# A nanobody against an AraC family regulator from Rhodobacterales

The target, an AraC family transcriptional regulator or possibly one domain of it: MLDVSPRSLQRLLMEQGTTFSRIVERSRRQSAFQLLVREDLSVTEVAEKLGYSDPSNFGRAFRKWTGQSPNRWRKRRCDKRKV

The starting nanobody: DVQLQESGGGSVQAGGSLTLSCTASGLDSGFYDLGWYRQAPGKERELIATILFNGKIKYKDSVQGRFIITRDNTGDNTKSTVTLQMNRLKPEDTAVYYCNTEDIRTGKETWGQGTRVTVSS

Computed backbone of the complex, before any changes:
Amino acid sequence: MLDVSPRSLQRLLMEQGTTFSRIVERSRRQSAFQLLVREDLSVTEVAEKLGYSDPSNFGRAFRKWTGQSPNRWRKRRCDKRKV
Amino acid sequence: DVQLQESGGGSVQAGGSLTLSCTASGLDSGFYDLGWYRQAPGKERELIATILFNGKIKYKDSVQGRFIITRDNTGDNTKSTVTLQMNRLKPEDTAVYYCNTEDIRTGKETWGQGTRVTVSS
């Protein structure tokens, strides 16, 4: 059995937590785009499906990712679809 | 940065077919709309066919049923080849055809240099 120092174990757990957080955030970002193009979902419903308890938090995160609110982003995408 | 290379333009008789190709590289997120625009002499550039980031395909009514857009990403998620097969060509299809990408996150677009298609009667 390998003997792992307490400091080494703490570093490993912190590293895994950071990696997990990055995966969750990337997954939320990817899902946000897919859900927002659905016309049958409101922005509030999209936020709920992504696990945000408050639509304002989703709006803030989405603006950080894209520079636009979810509603403006959706409107631009709807206009793109008018071929 | 996204880079586009177009090919396949030329001259054809009405009723004929042409295939346009566009190789897109530098796609870093995997969330891009891909499309073909055209600009006839004296006209505004218009979107005629697109593959949206979610795979949905849309055509302008004037080319629906005659043009087929396809995308091939085999083996490399940083490159895509977008093909426009143009069938039953009409003199009205004469234009410069442009490949286009849009980063769906920002709306930033990249354009090809254009390839000329001439359809004679």

The site was mostly helical. One stretch of the target supplied R26, R29, Q30, F33, Q34 and V37, while W65, T66 and W73 lay nearby, leading into a basic run of R76, R77, K80 and R81. Numbering is sequential along each chain and follows no antibody scheme. Nothing here was measured; every structure and outcome is a prediction. Each variant was compared with its parent, the best design up to that point.

## CDR3 and the basic helix

The first variant combined I104V and R105F in CDR3. Binder I104 had packed against target F33, W73 and R77, with backbone hydrogen bonds to W73 and R76, and binder R105 had leaned on F33. The pair likely made the nanobody a far looser binder. No reliable pose emerged, and neither change could be singled out.

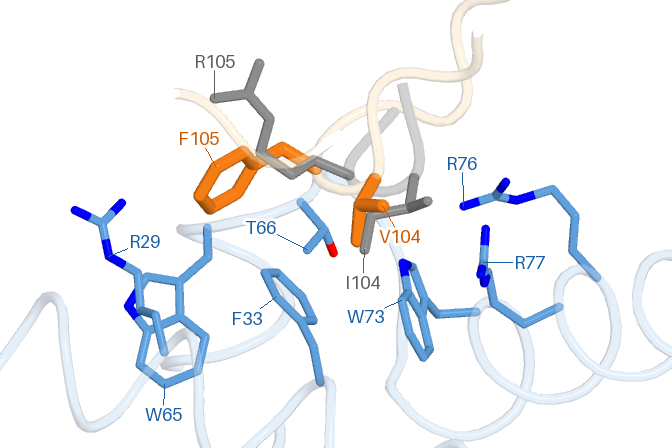
I104V and R105F near target F33, W73, R76 and R77, with old side chains gray, new ones orange and target residues blue. Dashes in these pictures mark polar contacts in a single prediction; a bond that most other predictions lack is treated as absent in the text.

Next came D33W in CDR1 and N54R in CDR2. Binder D33 had formed a salt bridge with target R77, while N54 grazed target Q34 and V37. With these changes, predicted affinity fell sharply and the complex could not be placed with confidence. Removing an acid and adding a base plausibly suited this positive surface badly.

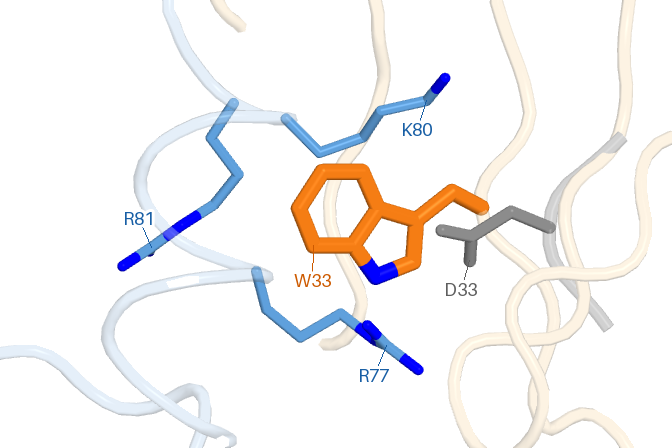
D33W beside target R77, K80 and R81.

D103H replaced a CDR3 aspartate that only brushed target R76. The model expected binding to fall. The histidine found no stable partner, binder I104 lost its packing on target R77, and binder R105 gained target W65 and T66. The aspartate may have helped position the loop.

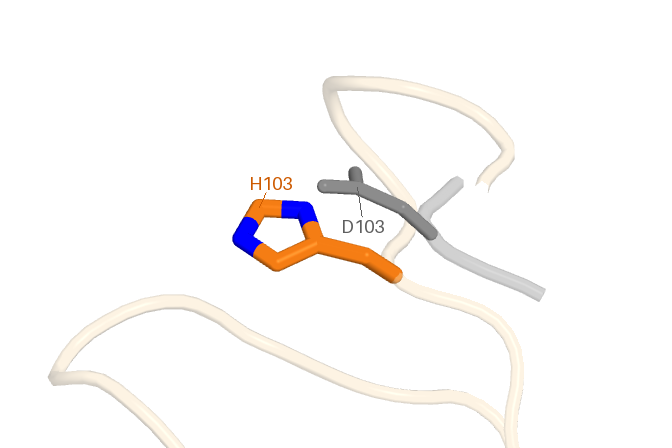
D103H, with no target residue near enough to draw.

R105S and E109N removed opposite charges from CDR3: the arginine resting on target F33 and a glutamate paired with target K80. Together they likely made a tighter binder, which became the parent. Binder S105 packed on target T66 and hydrogen-bonded through its backbone to R76. N109 had no lasting contact, but binder D33 picked up target K80. A small neutral residue may fit better among the target's arginines, though the changes were not separated.

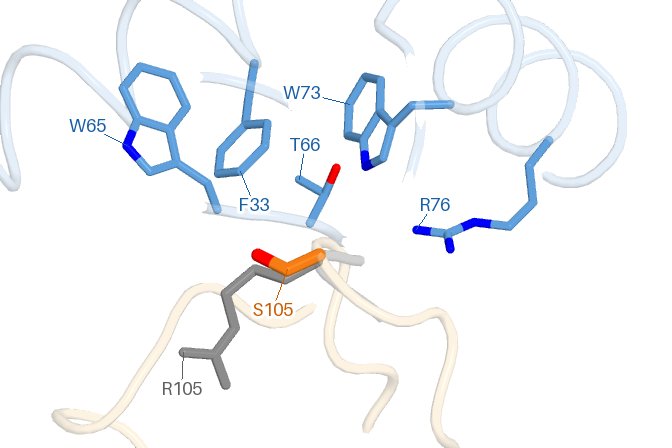
R105S among target F33, W65, T66, W73 and R76.

E102W and G107D followed in the same loop. Binder E102 had bridged to target R77 and K80, and G107 had barely reached R76. Affinity probably decreased. W102 packed on target R77, K80 and R81, D107 paired with R76 and K80, and binder D33, Y37 and T50 gained polar contacts with R81. However, binder I104 lost its backbone bond to target R76 and its packing on R77, and D33 lost K80. The new contacts apparently did not repay those they displaced.

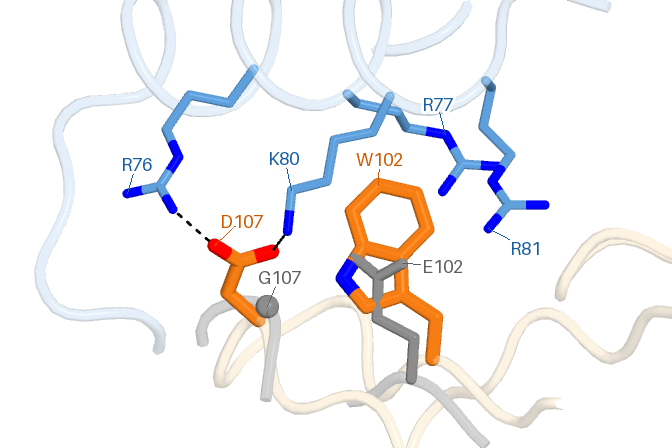
E102W and G107D against target R76, R77, K80 and R81.

## CDR1, CDR2 and the helix carrying target F33

S29W enlarged a CDR1 residue that just touched target R26. Binding was expected to hold about level, and the parent was kept. The tryptophan packed on target I23 and R26 and made a backbone bond to R26, while binder S105 lost target T66. This edge seemed to accept bulk without rewarding it.

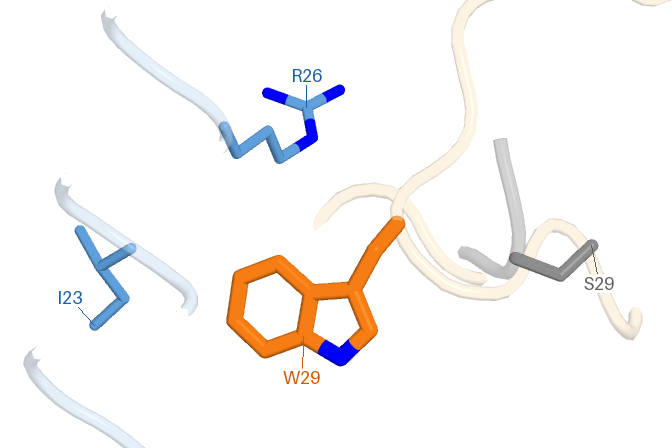
S29W beside target I23 and R26.

F31L and F53Q removed two binder rings. F31 in CDR1 had lain across target R26, R29, Q30 and F33, and F53 in CDR2 across target F33, Q34 and V37. The result was likely a much looser binder, with no trustworthy pose. One or both rings probably anchored the nanobody on this helix.

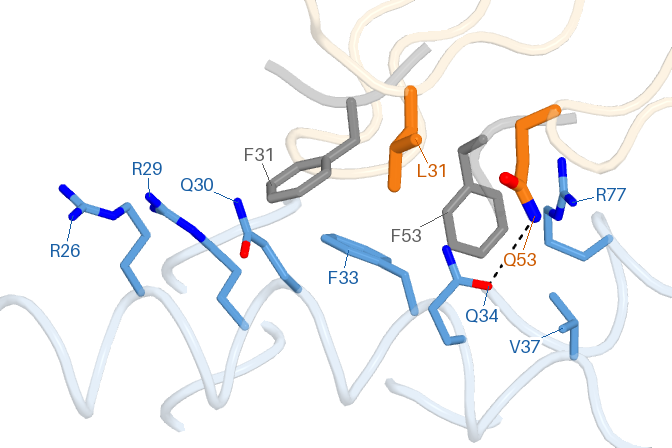
F31L and F53Q along target R26, R29, Q30, F33, Q34 and V37.

S29G and F31I altered the binder's light touch on target R26 and the broad footprint of F31. Predicted affinity decreased. G29 made no steady contact, and I31 kept target Q30 and F33 but not R26 or R29. A branched side chain presumably covered less of the helix than a flat ring, though the glycine may have contributed.

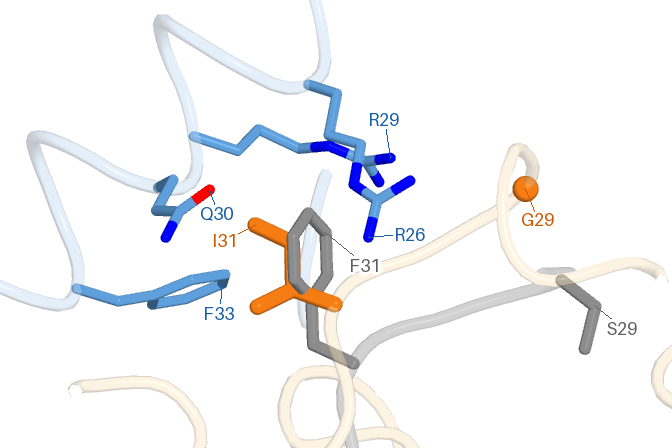
F31I and S29G near target R26, R29, Q30 and F33.

S29N came with F53M, changing the serine near target R26 and the ring on target F33, Q34 and V37. The model expected weaker binding. N29 still only grazed R26, while M53 packed on target Q30 and F33 and left Q34 and V37. That shift suggested that hydrophobicity alone could not replace the ring's shape.

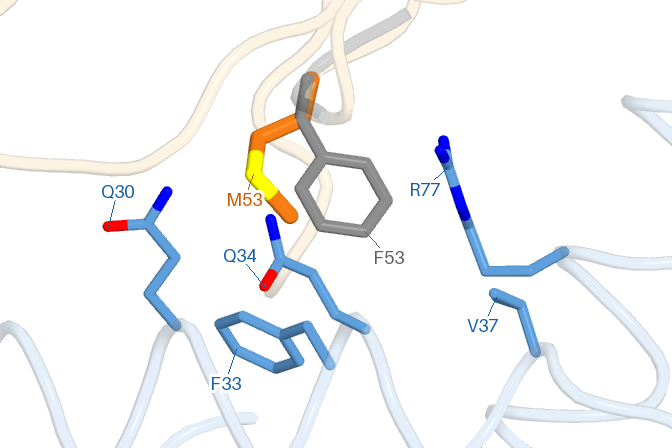
F53M near target Q30, F33, Q34 and V37.

F31T and F53Y changed both phenylalanines flanking target F33, one to a small polar residue and the other by just a hydroxyl. This likely loosened binding greatly, and no dependable pose was found. The loss at binder position 31 could have been enough, so tyrosine at 53 was not tested cleanly.

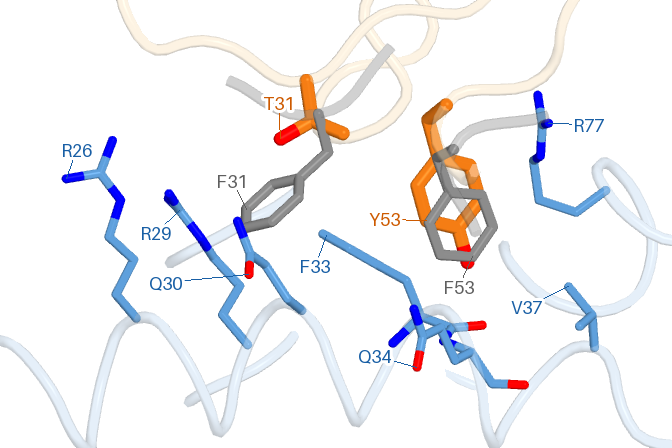
F53Y and F31T along target R26, R29, Q30, F33, Q34 and V37.

## Polar contacts around the rim

D33R and K58R changed the binder aspartate paired with target R77 and K80, and a CDR2 lysine close to the like charge of target R81. Affinity probably dropped steeply, with the binding mode left unresolved. Since K58R conserved charge, the reversal at position 33 was the likelier cause.

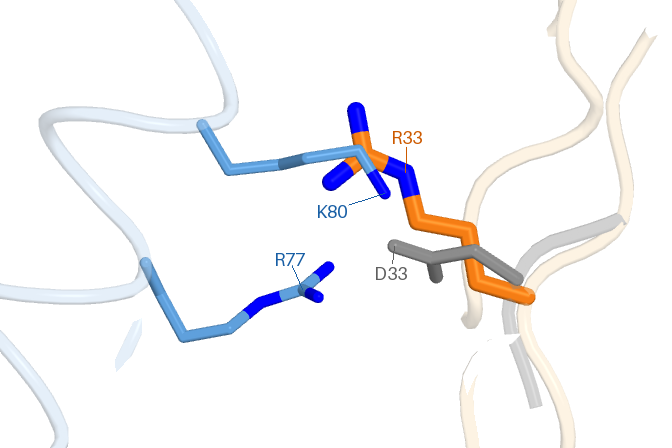
D33R, laid onto the earlier design's pose, beside target R77 and K80.

D28W was paired with S105N. Binder D28 in CDR1 had made a backbone bond to target R26, and S105 had contacted target T66 and R76. The model expected binding to fall a long way. Without a credible pose, there were no contacts to explain why.

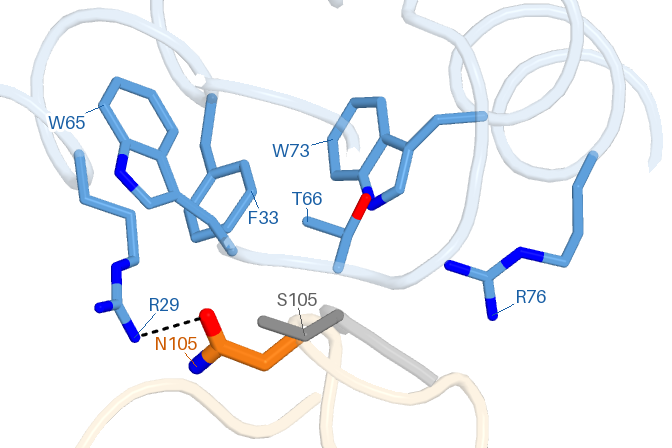
S105N among target R29, F33, W65, T66, W73 and R76.

K58Q neutralized the binder lysine near target R81. It likely left the nanobody neither tighter nor looser, and was not carried forward. The glutamine made no persistent contact, so any repulsion it relieved was presumably small.

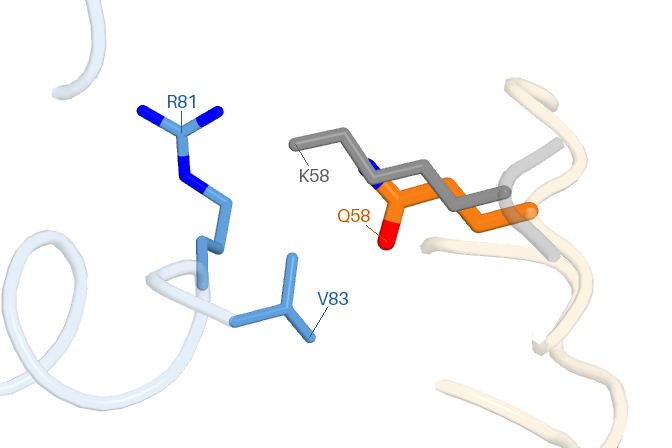
K58Q near target R81 and V83.

N54D put an acid in CDR2 where asparagine had barely met target Q34. Predicted affinity increased, and this variant became the parent. Binder D54 formed a salt bridge with target R81, although S105 lost its packing on target T66. As the only change, it offered the cleanest evidence that a well-placed acid suited this surface.

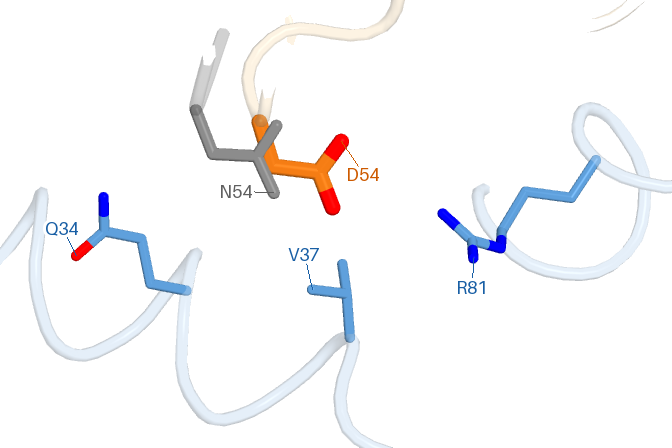
N54D with target Q34, V37 and R81.

## The pocket at target W73 and the tail beyond it

K58M and I104M replaced a lysine then resting on target V83 and the isoleucine seated against target F33, W73 and R77. Binding was expected to fall sharply. M58 packed on target R81. M104 kept the same packing partners and the backbone bond to W73, but lost the one to R76. A longer, unbranched side chain may have unseated the loop, although K58M could have shared the blame.

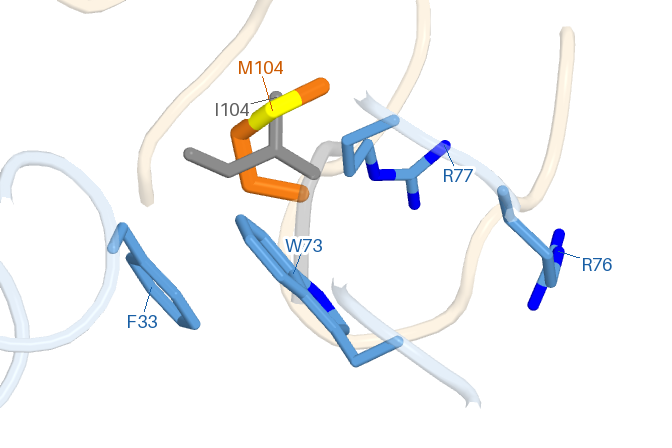
I104M against target F33, W73, R76 and R77.

Y59H and I104V changed a CDR2 tyrosine that skimmed target V83 and trimmed that same isoleucine. They likely made a tighter binder, and both passed into the parent. H59 had no steady contact, while V104 preserved the isoleucine's packing and backbone bonds. Binder S29 gained a backbone bond to target R26, K58 bonded to the backbone of target K80, and E102 packed on K80, though F53 lost target V37. Neither change could claim the gain alone. Still, valine was evidently acceptable here, which cast suspicion on R105F in the first variant.

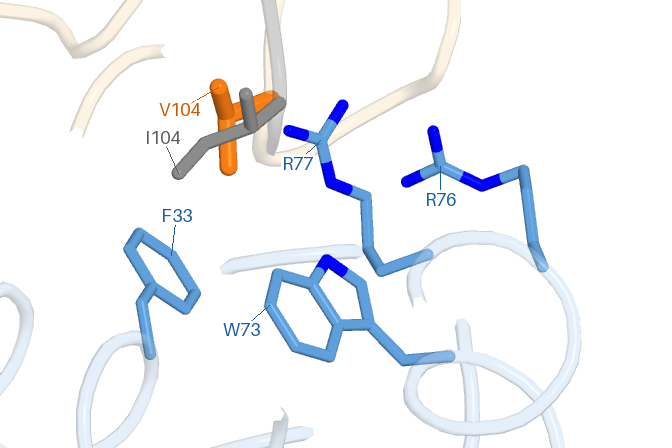
I104V against target F33, W73, R76 and R77.

G107W put a large ring where the binder had scarcely touched target R76. Affinity probably decreased. The tryptophan packed on target W73, R76 and R77, and binder F53 also reached R77, while the backbone bond to target R26 passed from S29 to D28. Binder E102 lost its salt bridges to target R76 and R77, suggesting that the ring had crowded out more valuable interactions.

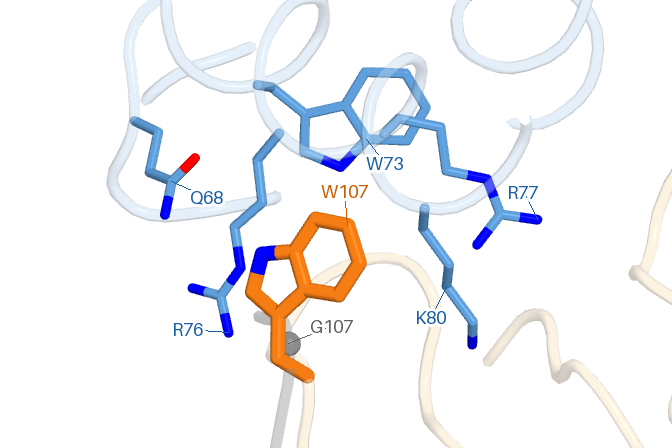
G107W among target Q68, W73, R76, R77 and K80.

K56E and V104H came next. Binder K56 in CDR2 had bonded to the backbone of target R81 despite their like charges, and V104 had filled the pocket by target F33 and W73. The model expected far weaker binding and gave no convincing pose. A polar ring may have fitted the pocket poorly, or the lysine's hydrogen bond may have mattered.

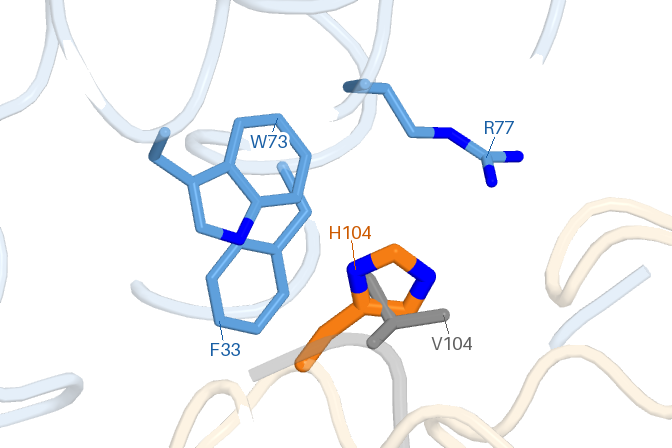
V104H beside target F33, W73 and R77.

D103E and G107Q lengthened two CDR3 residues that had only brushed target R76. They likely made a looser binder. E103 found no regular partner, whereas Q107 packed on target W73 and R76 and hydrogen-bonded to Q68, R76 and the W73 backbone. Binder F53 gained target Q30, but D33 and K58 lost their bonds to target K80, and D54 lost R81. As with the other replacements of G107, local gains seemed to cost established contacts.

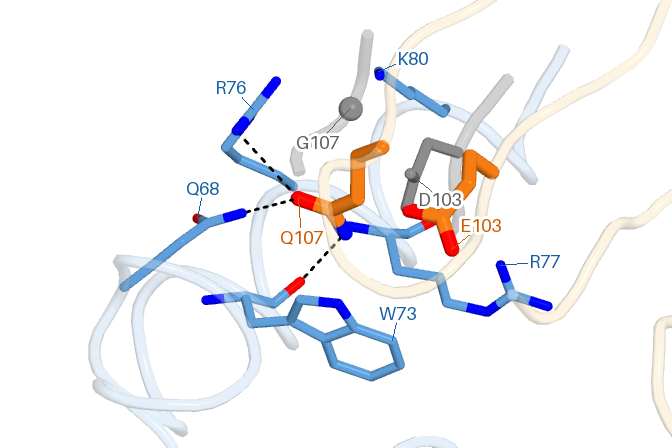
G107Q and D103E near target Q68, W73, R76, R77 and K80.

## The interface as a whole

The best design carried N54D, Y59H, I104V, R105S and E109N: DVQLQESGGGSVQAGGSLTLSCTASGLDSGFYDLGWYRQAPGKERELIATILFDGKIKHKDSVQGRFIITRDNTGDNTKSTVTLQMNRLKPEDTAVYYCNTEDVSTGKNTWGQGTRVTVSS

It was predicted to bind far better than the starting nanobody, although confidence in its interface was only moderate.

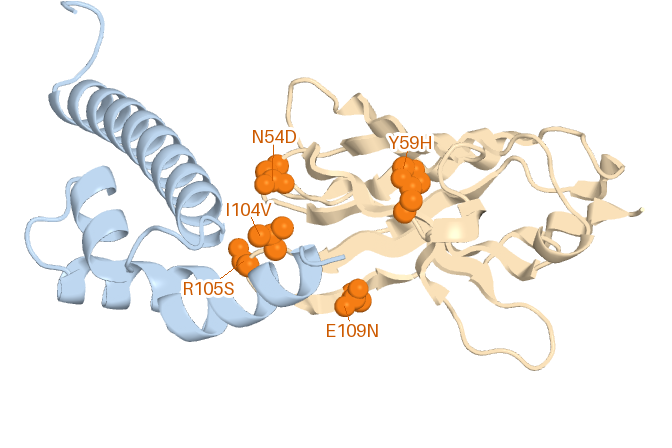
The final complex, with the target pale blue, the binder pale orange and side chains that differ from the start as orange spheres.

The predictions favored phenylalanines at binder positions 31 and 53, packed on either side of target F33. They favored a compact, branched hydrophobic residue at 104 against target F33, W73 and R77, with its backbone bonded to W73 and R76, followed by serine at 105. Acids at binder positions 33, 54 and 102 met the target's basic run of R76, R77, K80 and R81.

Placement seemed to matter more than net charge, since the acid at binder position 109 was dispensable and lysines at 56 and 58 bonded to the target's backbone. The predictions argued against replacing either phenylalanine, D33, E102 or D103, and against longer or polar side chains at 104, though most of that evidence came from paired changes. They also favored leaving glycine at 107, where every larger side chain tried made new contacts while salt bridges elsewhere were lost.